# Substitutions in an antibody Fv modelled against a HicB family antitoxin

## The starting design

The target was a HicB family antitoxin from Verrucomicrobiota, possibly a single domain of it, and the binder was an antibody Fv. All structures and binding effects were computed and await experimental confirmation.

Target sequence: MTRKQIKAQAAHYAKFVEWSDEDQCFIGRCPEIMAGGVHGGDEARVYAELCQAVEEMVGLIHTDGHAMPDPLGKKDFSGKFVLRVEPAMHHRLAAKALAAGESLNSFCVKTLVKA

Starting heavy and light chains: VH: EVQLQQSGAELVKPGASVKLSCTASGFSITSSDMHWVKQRPEQGLEWIGRIRSSEGLTKYDPKFQGKATITADTSSNTAYLQLSSLTSEDTAVYYCARLFGYLYWGQGTTLTVSS VL: DIVLTQSQKFMSTSVGDRVSVTCKASQNIDQFLAWYQQKPGQSPKALIYSASNRFSGVPDRFTGSGSGTDFTLTISNVQSEDLAEYFCQQFYSSPYTFGGGTKLEIK

The predicted pose of the binder on its target:
């Protein structure tokens, strides 16, 4: 792959930076292609370094001859999946849905939208 | 090609200090976090800490605070683990690892602390 | 600290079988979990990252699944070379703790 192709491929993977209270720093992550995270005190710098790291990973995957992971944005999703929760949480969600006059699914969807 | 080459086995006396090294090739240590891990047969794998050399940012497991010091020399592309006030409990294999996109482990360094 | 529990310390199986190694986190860690294989006398080798993604060169008989607190490494069509210890590690927050390991024996 050319450097231009690597940058274009890397741009497809979702990247985010968030503050970690436990680590007392920012952590940049790209879970579609990376296991760990980039840590740092400056959010903008962490994001820039994360972008470079993802490009390096794309290059390594290509050089190793492994199939490039499909970005989540290119996958077909049915809209259905299984969520397994602790029984106490299941009970709480069911009770809240009942109190709101909604199905469990509808209540959970509204809650997940806020994520 | 990503490689992490660790220094050779060490035999040291209790009370001494030792400095283990891990030299990277195929990437710059400034572009990723470098981690250290301790392995003992009955205790398994224990995460010691990490360094982000581009910002001088370190983090340790509280169990290793005061015992371990992680440093890096970017000009030689080498990370270091210094262990102080050695006891028999420090006898272990010590690994360096790169967790920036690609999980890669060095070959390990055996440290034996014996009177 | 996030505790990772691998409830089975030892497992025994036969060539061709399907075996599952479990890892339970003491709190939600999203998908930030990796699986490692360590053969006798060797350093750990990464198998799975982000709970379900195989590393380059890992056979597709190794499958990771789960998220949140419950994670599984499944080995289908077990081979004699799969004799190893298997560890999980979380990358959600430091200290980036490991599971206690599961030793797989092949009969």

Numbering runs sequentially along each chain rather than by an antibody scheme. Binder residues are marked heavy or light, and unmarked residues belong to the target.

The heavy CDR-H3 loop lay across M34 to V38 and reached a neighbouring helix, where heavy R98 formed a salt bridge with E56. Heavy D33, heavy R50 and light Y96 gathered around the strand residue H39. The light chain also met D23, R29 and the loop from P31 to A35.

## Step 1: heavy D33E + light Y49M

Heavy D33 hydrogen-bonded to H39, and the framework residue light Y49 rested on I33, M34 and A35. The predicted outcome for target engagement was essentially no change, so the starting design remained the running best. Heavy E33 additionally reached the H39 backbone, while light M49 left the loop for M57. Gains and losses may have cancelled.

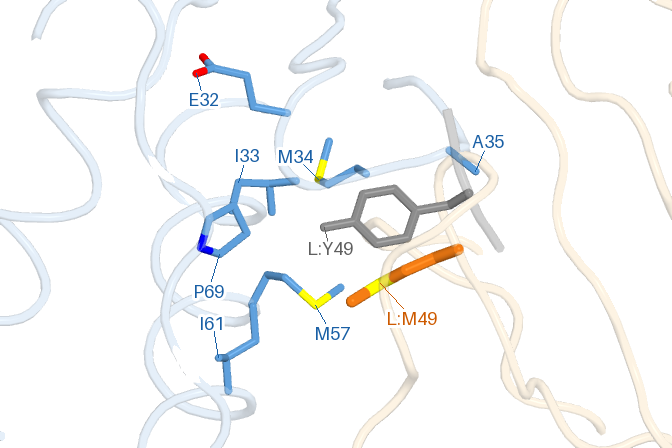
Light Y49M near I33, M34, A35 and M57, with the old side chain gray, the new one orange and target residues blue. Here and below, any dashes link polar atoms that lie close in one sampled model; the discussion ignores those that don't recur across predictions.

## Step 2: heavy R50S + heavy F100I

Heavy R50 lay against H39, and heavy F100 against M34, V38 and A53. The computed verdict was a severely impaired binder, with no reliable pose. Serine probably could not reach H39, and branched isoleucine may have fitted CDR-H3 poorly, but the effects could not be separated.

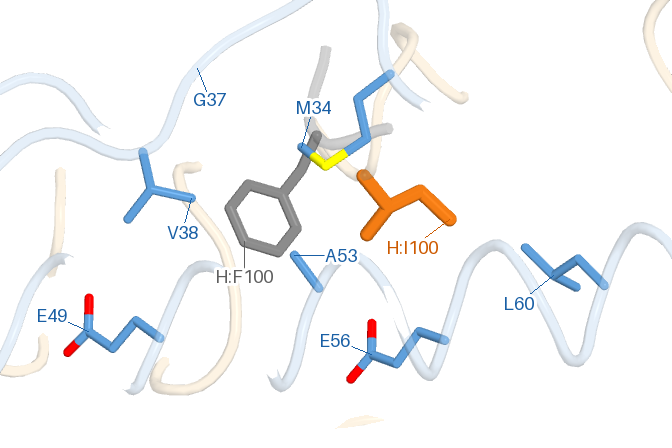
Heavy F100I near M34, V38 and A53.

## Step 3: light F91R

Light F91, in CDR-L3, hydrogen-bonded to R29 through its backbone. Checked in silico, the variant looked like a major downgrade, and its placement was uncertain. Arginine could offer the same backbone, so the likely trouble was the lost ring or a positive charge introduced near R29.

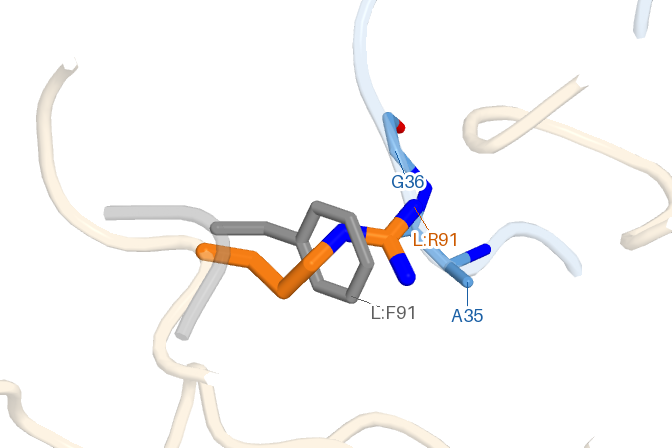
Light F91R laid onto the earlier pose, near A35 and G36.

## Step 4: light Y96V

Light Y96 hydrogen-bonded to D23 and H39 and leaned on the histidine. Predicted affinity fell sharply relative to the running best, and no dependable pose emerged. Valine has neither the hydroxyl nor the reach of tyrosine, and presumably left both partners unsupported.

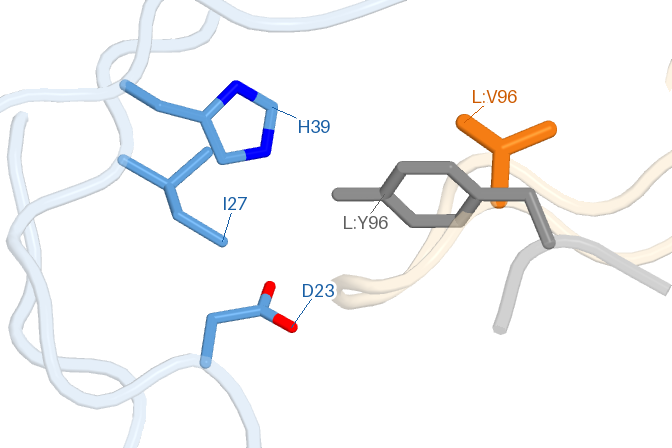
Light Y96V laid onto the earlier pose, near D23, I27 and H39.

## Step 5: heavy S54A + light N53T + light Y96K

Heavy S54 grazed E49, light N53 brushed P31 and E32, and light Y96 bridged D23 and H39. With these substitutions, binding was expected to weaken. The pose was unresolved. Lysine might have paired with D23 but could not reproduce a ring against H39, making it the likeliest, though unproven, cause.

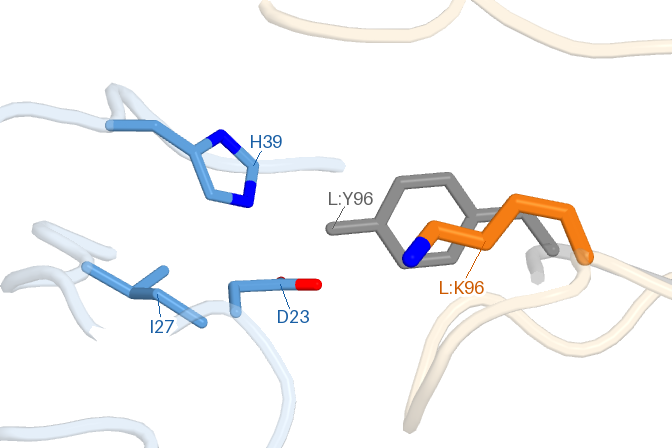
Light Y96K near D23, I27 and H39.

## Step 6: heavy G101K + light F91L + light Y96R

Heavy G101 lightly touched I33 to A35 and M57, while light F91 bonded to R29 and light Y96 to D23 and H39. The modelled outcome was a large loss, without a trustworthy pose. Removing both rings could have been enough, and lysine may also have crowded the space that glycine left open.

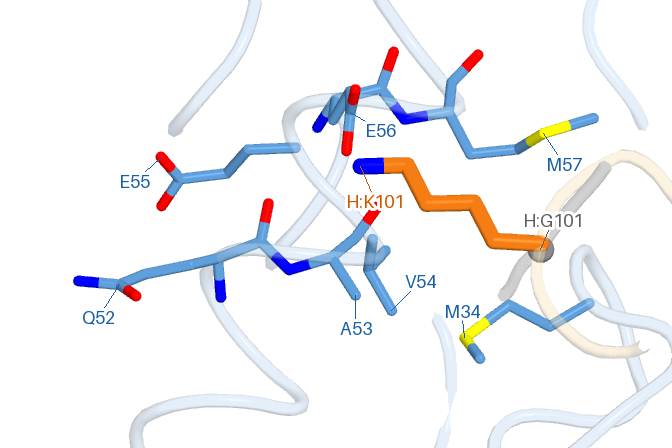
Heavy G101K laid onto the earlier pose, near M34, A53, E56 and M57.

## Step 7: heavy R50G + heavy L103Y

Heavy R50 flanked H39, and heavy L103 sat on A35. The predicted verdict was an impaired binder, which could not be placed with confidence. Glycine presumably removed support from H39, although the bulk of tyrosine beside A35 may have contributed.

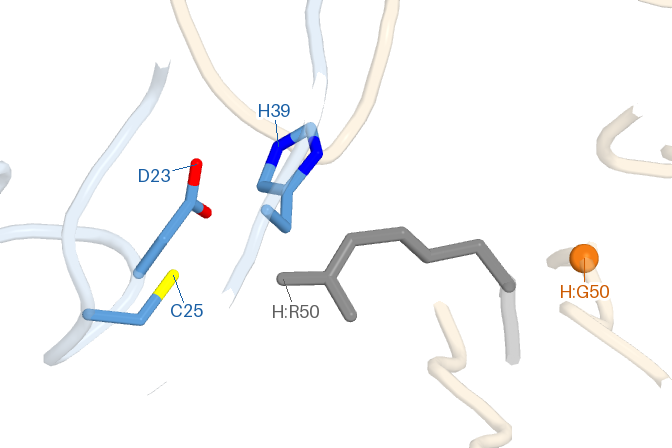
Heavy R50G near D23, C25 and H39.

## Step 8: light Y49R

Light Y49 covered I33, M34 and A35. In silico, the substitution looked like a downgrade, and no clear pose was found. A charged group probably suited this nonpolar stretch less well than tyrosine or the methionine of step 1.

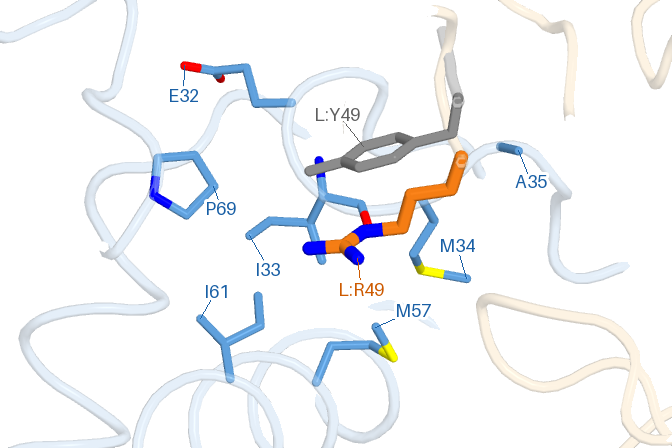
Light Y49R near E32, I33, M34 and A35.

## Step 9: heavy F100Q

Heavy F100 pressed its ring against M34, V38 and A53. Computed affinity rose greatly, and the variant became the running best. Glutamine kept only the packing on V38. Elsewhere, heavy R50 formed a salt bridge with D23, light Y49 bonded to the I33 backbone, and heavy E55 no longer sat close to the like-charged E49.

A slimmer, polar side chain may have let the Fv seat more comfortably. The contacts were an incomplete explanation, since the same salt bridge and charge relief had appeared in step 1 without benefit.

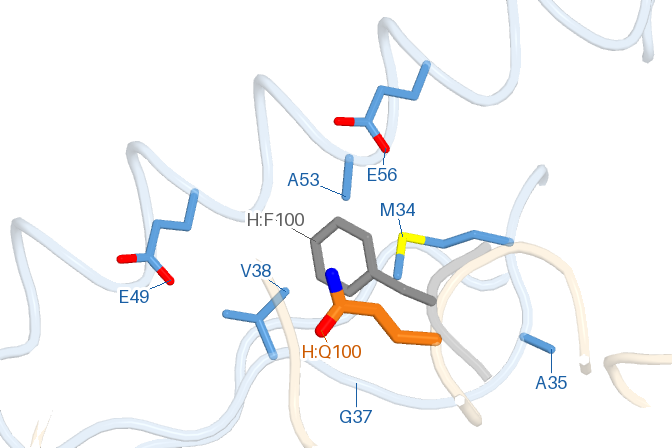
Heavy F100Q near M34, V38, A53 and E56.

## Step 10: heavy D33S + light Y49W

Heavy D33 bonded to and packed against H39, and light Y49 now bonded to the I33 backbone while covering the loop. Introducing the pair was predicted to weaken binding greatly, and the pose became uncertain. Serine lacked the carboxylate shared by aspartate and glutamate, and tryptophan traded a hydroxyl for bulk. Either could have been responsible.

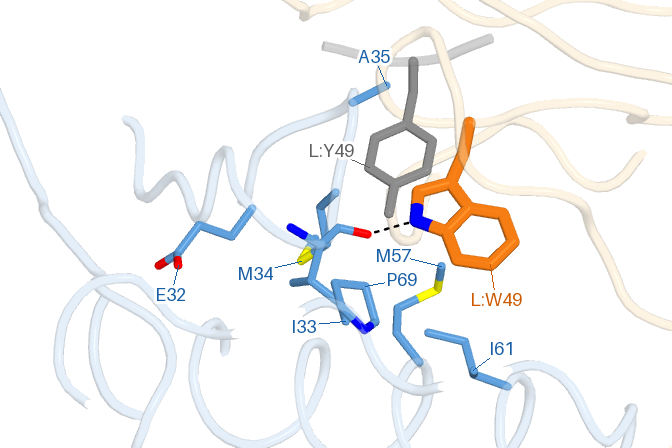
Light Y49W near I33, M34, A35 and M57.

## Step 11: heavy Q100S + light F91W

Heavy Q100 touched V38, while light F91 bonded to R29 and rested on G36. The predicted outcome was an improvement, and both substitutions were carried forward. Heavy S100 lay against G37, light W91 kept its predecessor's contacts, and heavy D33 gained a bond to the H39 backbone, although light G57 lost one to H66. A smaller residue and a larger ring may have complemented each other over these glycines, but neither was tested alone.

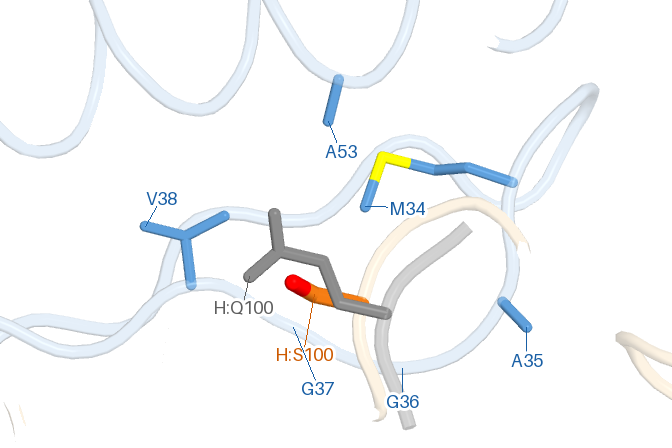
Heavy Q100S near G36, G37 and V38.

## Step 12: heavy S100Q + light Y92Q

Heavy S100 sat on G37, and light Y92 bonded to R29 through its backbone. The modelled verdict was a badly impaired binder. Both contacts survived, but light Y49 shifted its backbone partner from I33 to E32, light F55 left A35, and light S56 left D64. Glutamine, favorable in step 9, may have been too large once light W91 was present, though the pairing left this uncertain.

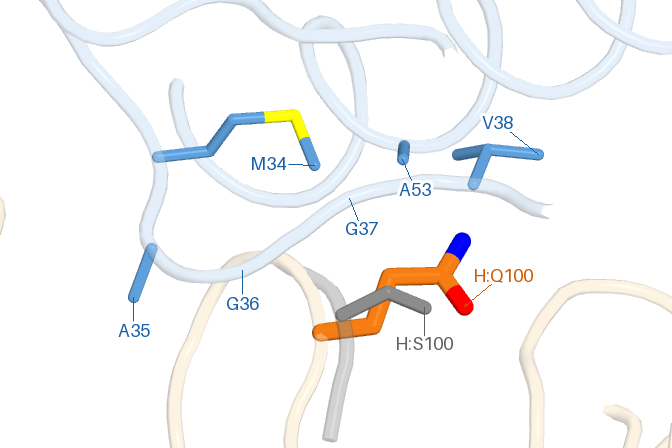
Heavy S100Q near G36, G37 and V38.

## Step 13: heavy R50Y + heavy L103P + light Y92Q

Heavy R50 formed a salt bridge with D23 and flanked H39, heavy L103 touched A35, and light Y92 bonded to R29. Checked computationally, the combination looked like a wash and was not adopted. Heavy Y50 hydrogen-bonded to D23 and still lay on H39, suggesting that reach mattered more than charge. Heavy P103 and light Q92 kept the earlier contacts, which cast further suspicion on heavy S100Q in step 12.

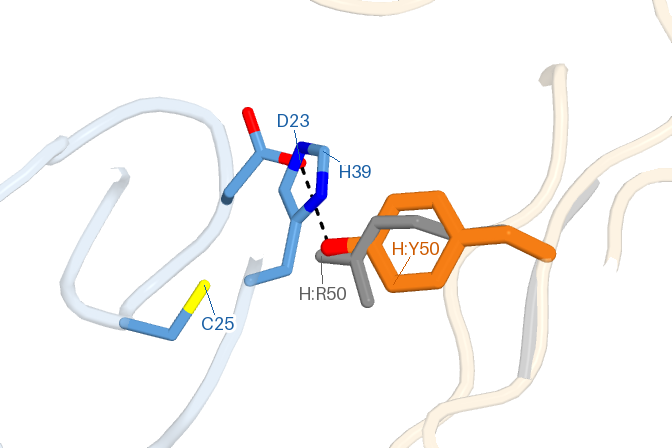
Heavy R50Y near D23, C25 and H39.

## Step 14: heavy E55L + light S56E

Heavy E55 rested on G40 and bonded to the G41 backbone, while light S56 touched D64. Predicted affinity fell steeply, with no credible pose. Leucine could not make a side-chain hydrogen bond, and the new glutamate risked repelling D64, so both were plausible causes.

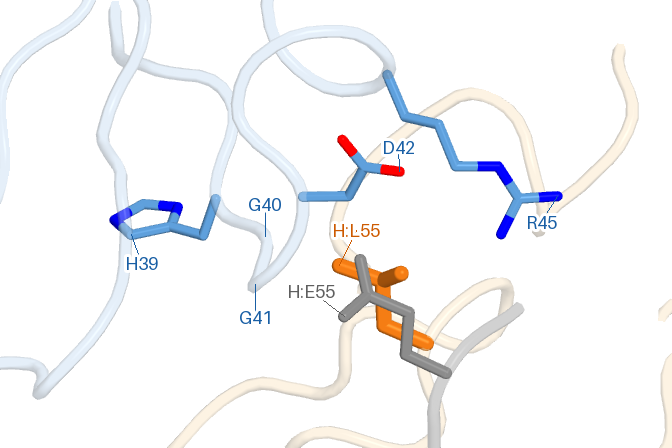
Heavy E55L laid onto the earlier pose, near G40, G41 and R45.

## Step 15: heavy L103P

Heavy L103 packed against A35. With proline there, binding was expected to stay about the same, and the running best was retained. Proline only skimmed A35, and light Y49 gained a bond to the E32 backbone. Close packing by leucine therefore seemed dispensable.

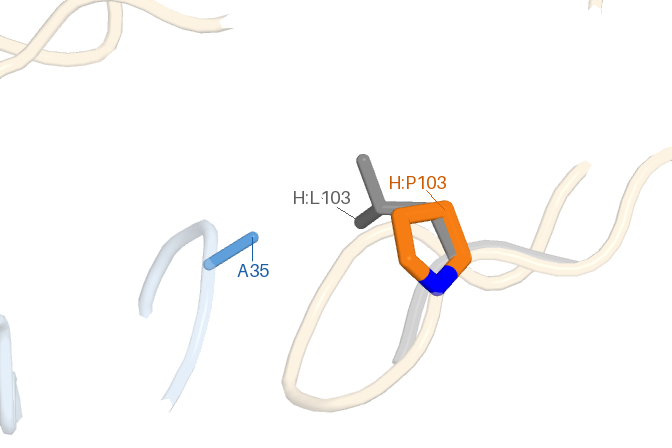
Heavy L103P beside A35.

## Step 16: heavy Y102E + light S50L + light S94N

Heavy Y102 lay on M57 and L60, light S50 touched P31 and bonded to its backbone, and light S94 bonded to D23. The computed outcome was a large loss, and the pose was unreliable. Glutamate brought a charge to a hydrophobic patch near the acidic E56, and leucine removed a hydroxyl beside P31. No single cause could be isolated.

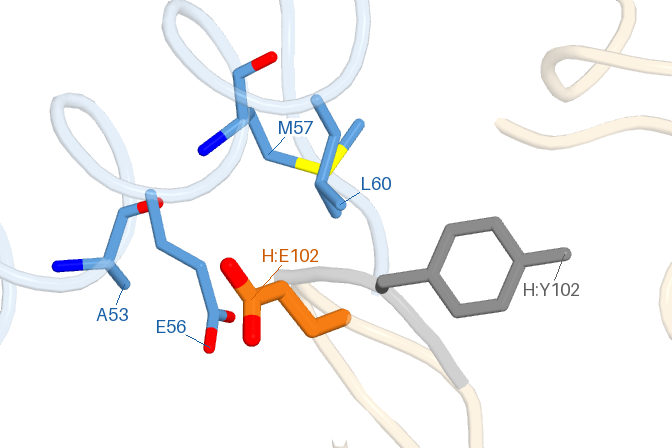
Heavy Y102E laid onto the earlier pose, near E56, M57 and L60.

## Step 17: heavy R52K + light F32Y + light Y92Q

Heavy R52 bonded to the H39 backbone and paired with E49, but sat close to the positive R45. Light F32 covered R29 and P31, and light Y92 bonded to R29. The predicted verdict was an improved binder, and all three substitutions entered the running best. Heavy K52 kept the favorable interactions without the close approach to R45, while the light-chain contacts were unchanged. Reduced repulsion was a plausible reason, though it was not isolated.

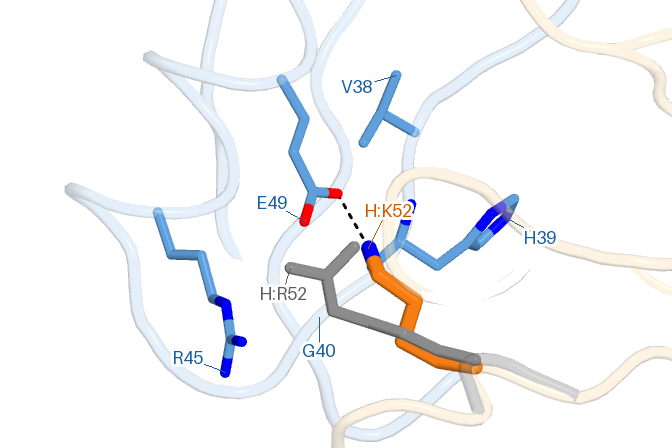
Heavy R52K near H39, R45 and E49.

## Step 18: heavy R50K + heavy L103R

Heavy R50 engaged D23 and H39, and heavy L103 touched A35. In silico, the pair looked like a severe downgrade and was discarded. Heavy K50 bonded to H39 but lost D23, and heavy R103 made no lasting target contact. Heavy D33 loosened its hold on H39, and heavy E55 left G40 and approached E49 again. Lysine may have disturbed the network around H39, or arginine may have been unsuited to the nonpolar A35.

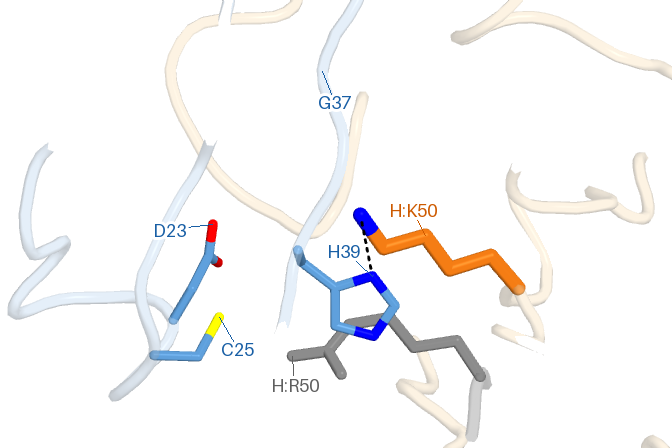
Heavy R50K near D23, G37 and H39.

## What the predictions favor

The best design came from step 17 and was predicted, with a confidently modelled interface, to bind far better than the start. It differed by heavy R52K + heavy F100S + light F32Y + light F91W + light Y92Q.

Final heavy and light chains: VH: EVQLQQSGAELVKPGASVKLSCTASGFSITSSDMHWVKQRPEQGLEWIGRIKSSEGLTKYDPKFQGKATITADTSSNTAYLQLSSLTSEDTAVYYCARLSGYLYWGQGTTLTVSS VL: DIVLTQSQKFMSTSVGDRVSVTCKASQNIDQYLAWYQQKPGQSPKALIYSASNRFSGVPDRFTGSGSGTDFTLTISNVQSEDLAEYFCQQWQSSPYTFGGGTKLEIK

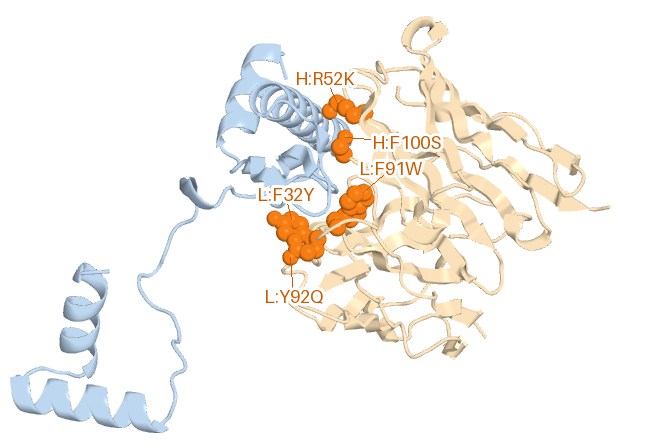
The final complex, with the target pale blue, the binder pale orange and side chains that differ from the start shown as orange spheres.

The predictions favored a polar network around H39 and D23. It comprised an acid at heavy 33, tyrosine at light 96, serine at light 94, and a residue at heavy 50 that reached both target residues, as arginine and tyrosine did. Positive side chains at heavy 52, heavy 59 and heavy 98 met E49, E22 and E56 respectively, with lysine at heavy 52 avoiding R45.

Along P31 to G37, the models favored close backbone contact, with glycine at heavy 101, tyrosine at light 49 and an aromatic ring at light 91. The clearest single gain came from replacing phenylalanine at heavy 100 with a smaller polar residue, and serine appeared preferable there alongside light W91. Light 92, which bonded through its backbone, seemed more permissive, and heavy 103 accepted proline.

The predictions most directly disfavored arginine at light 49 or light 91 and valine at light 96. Combined substitutions also argued, less firmly, against shortening the side chains around H39, placing acids near E56 or D64, and removing the polar groups that met the target backbone at P31 and G41.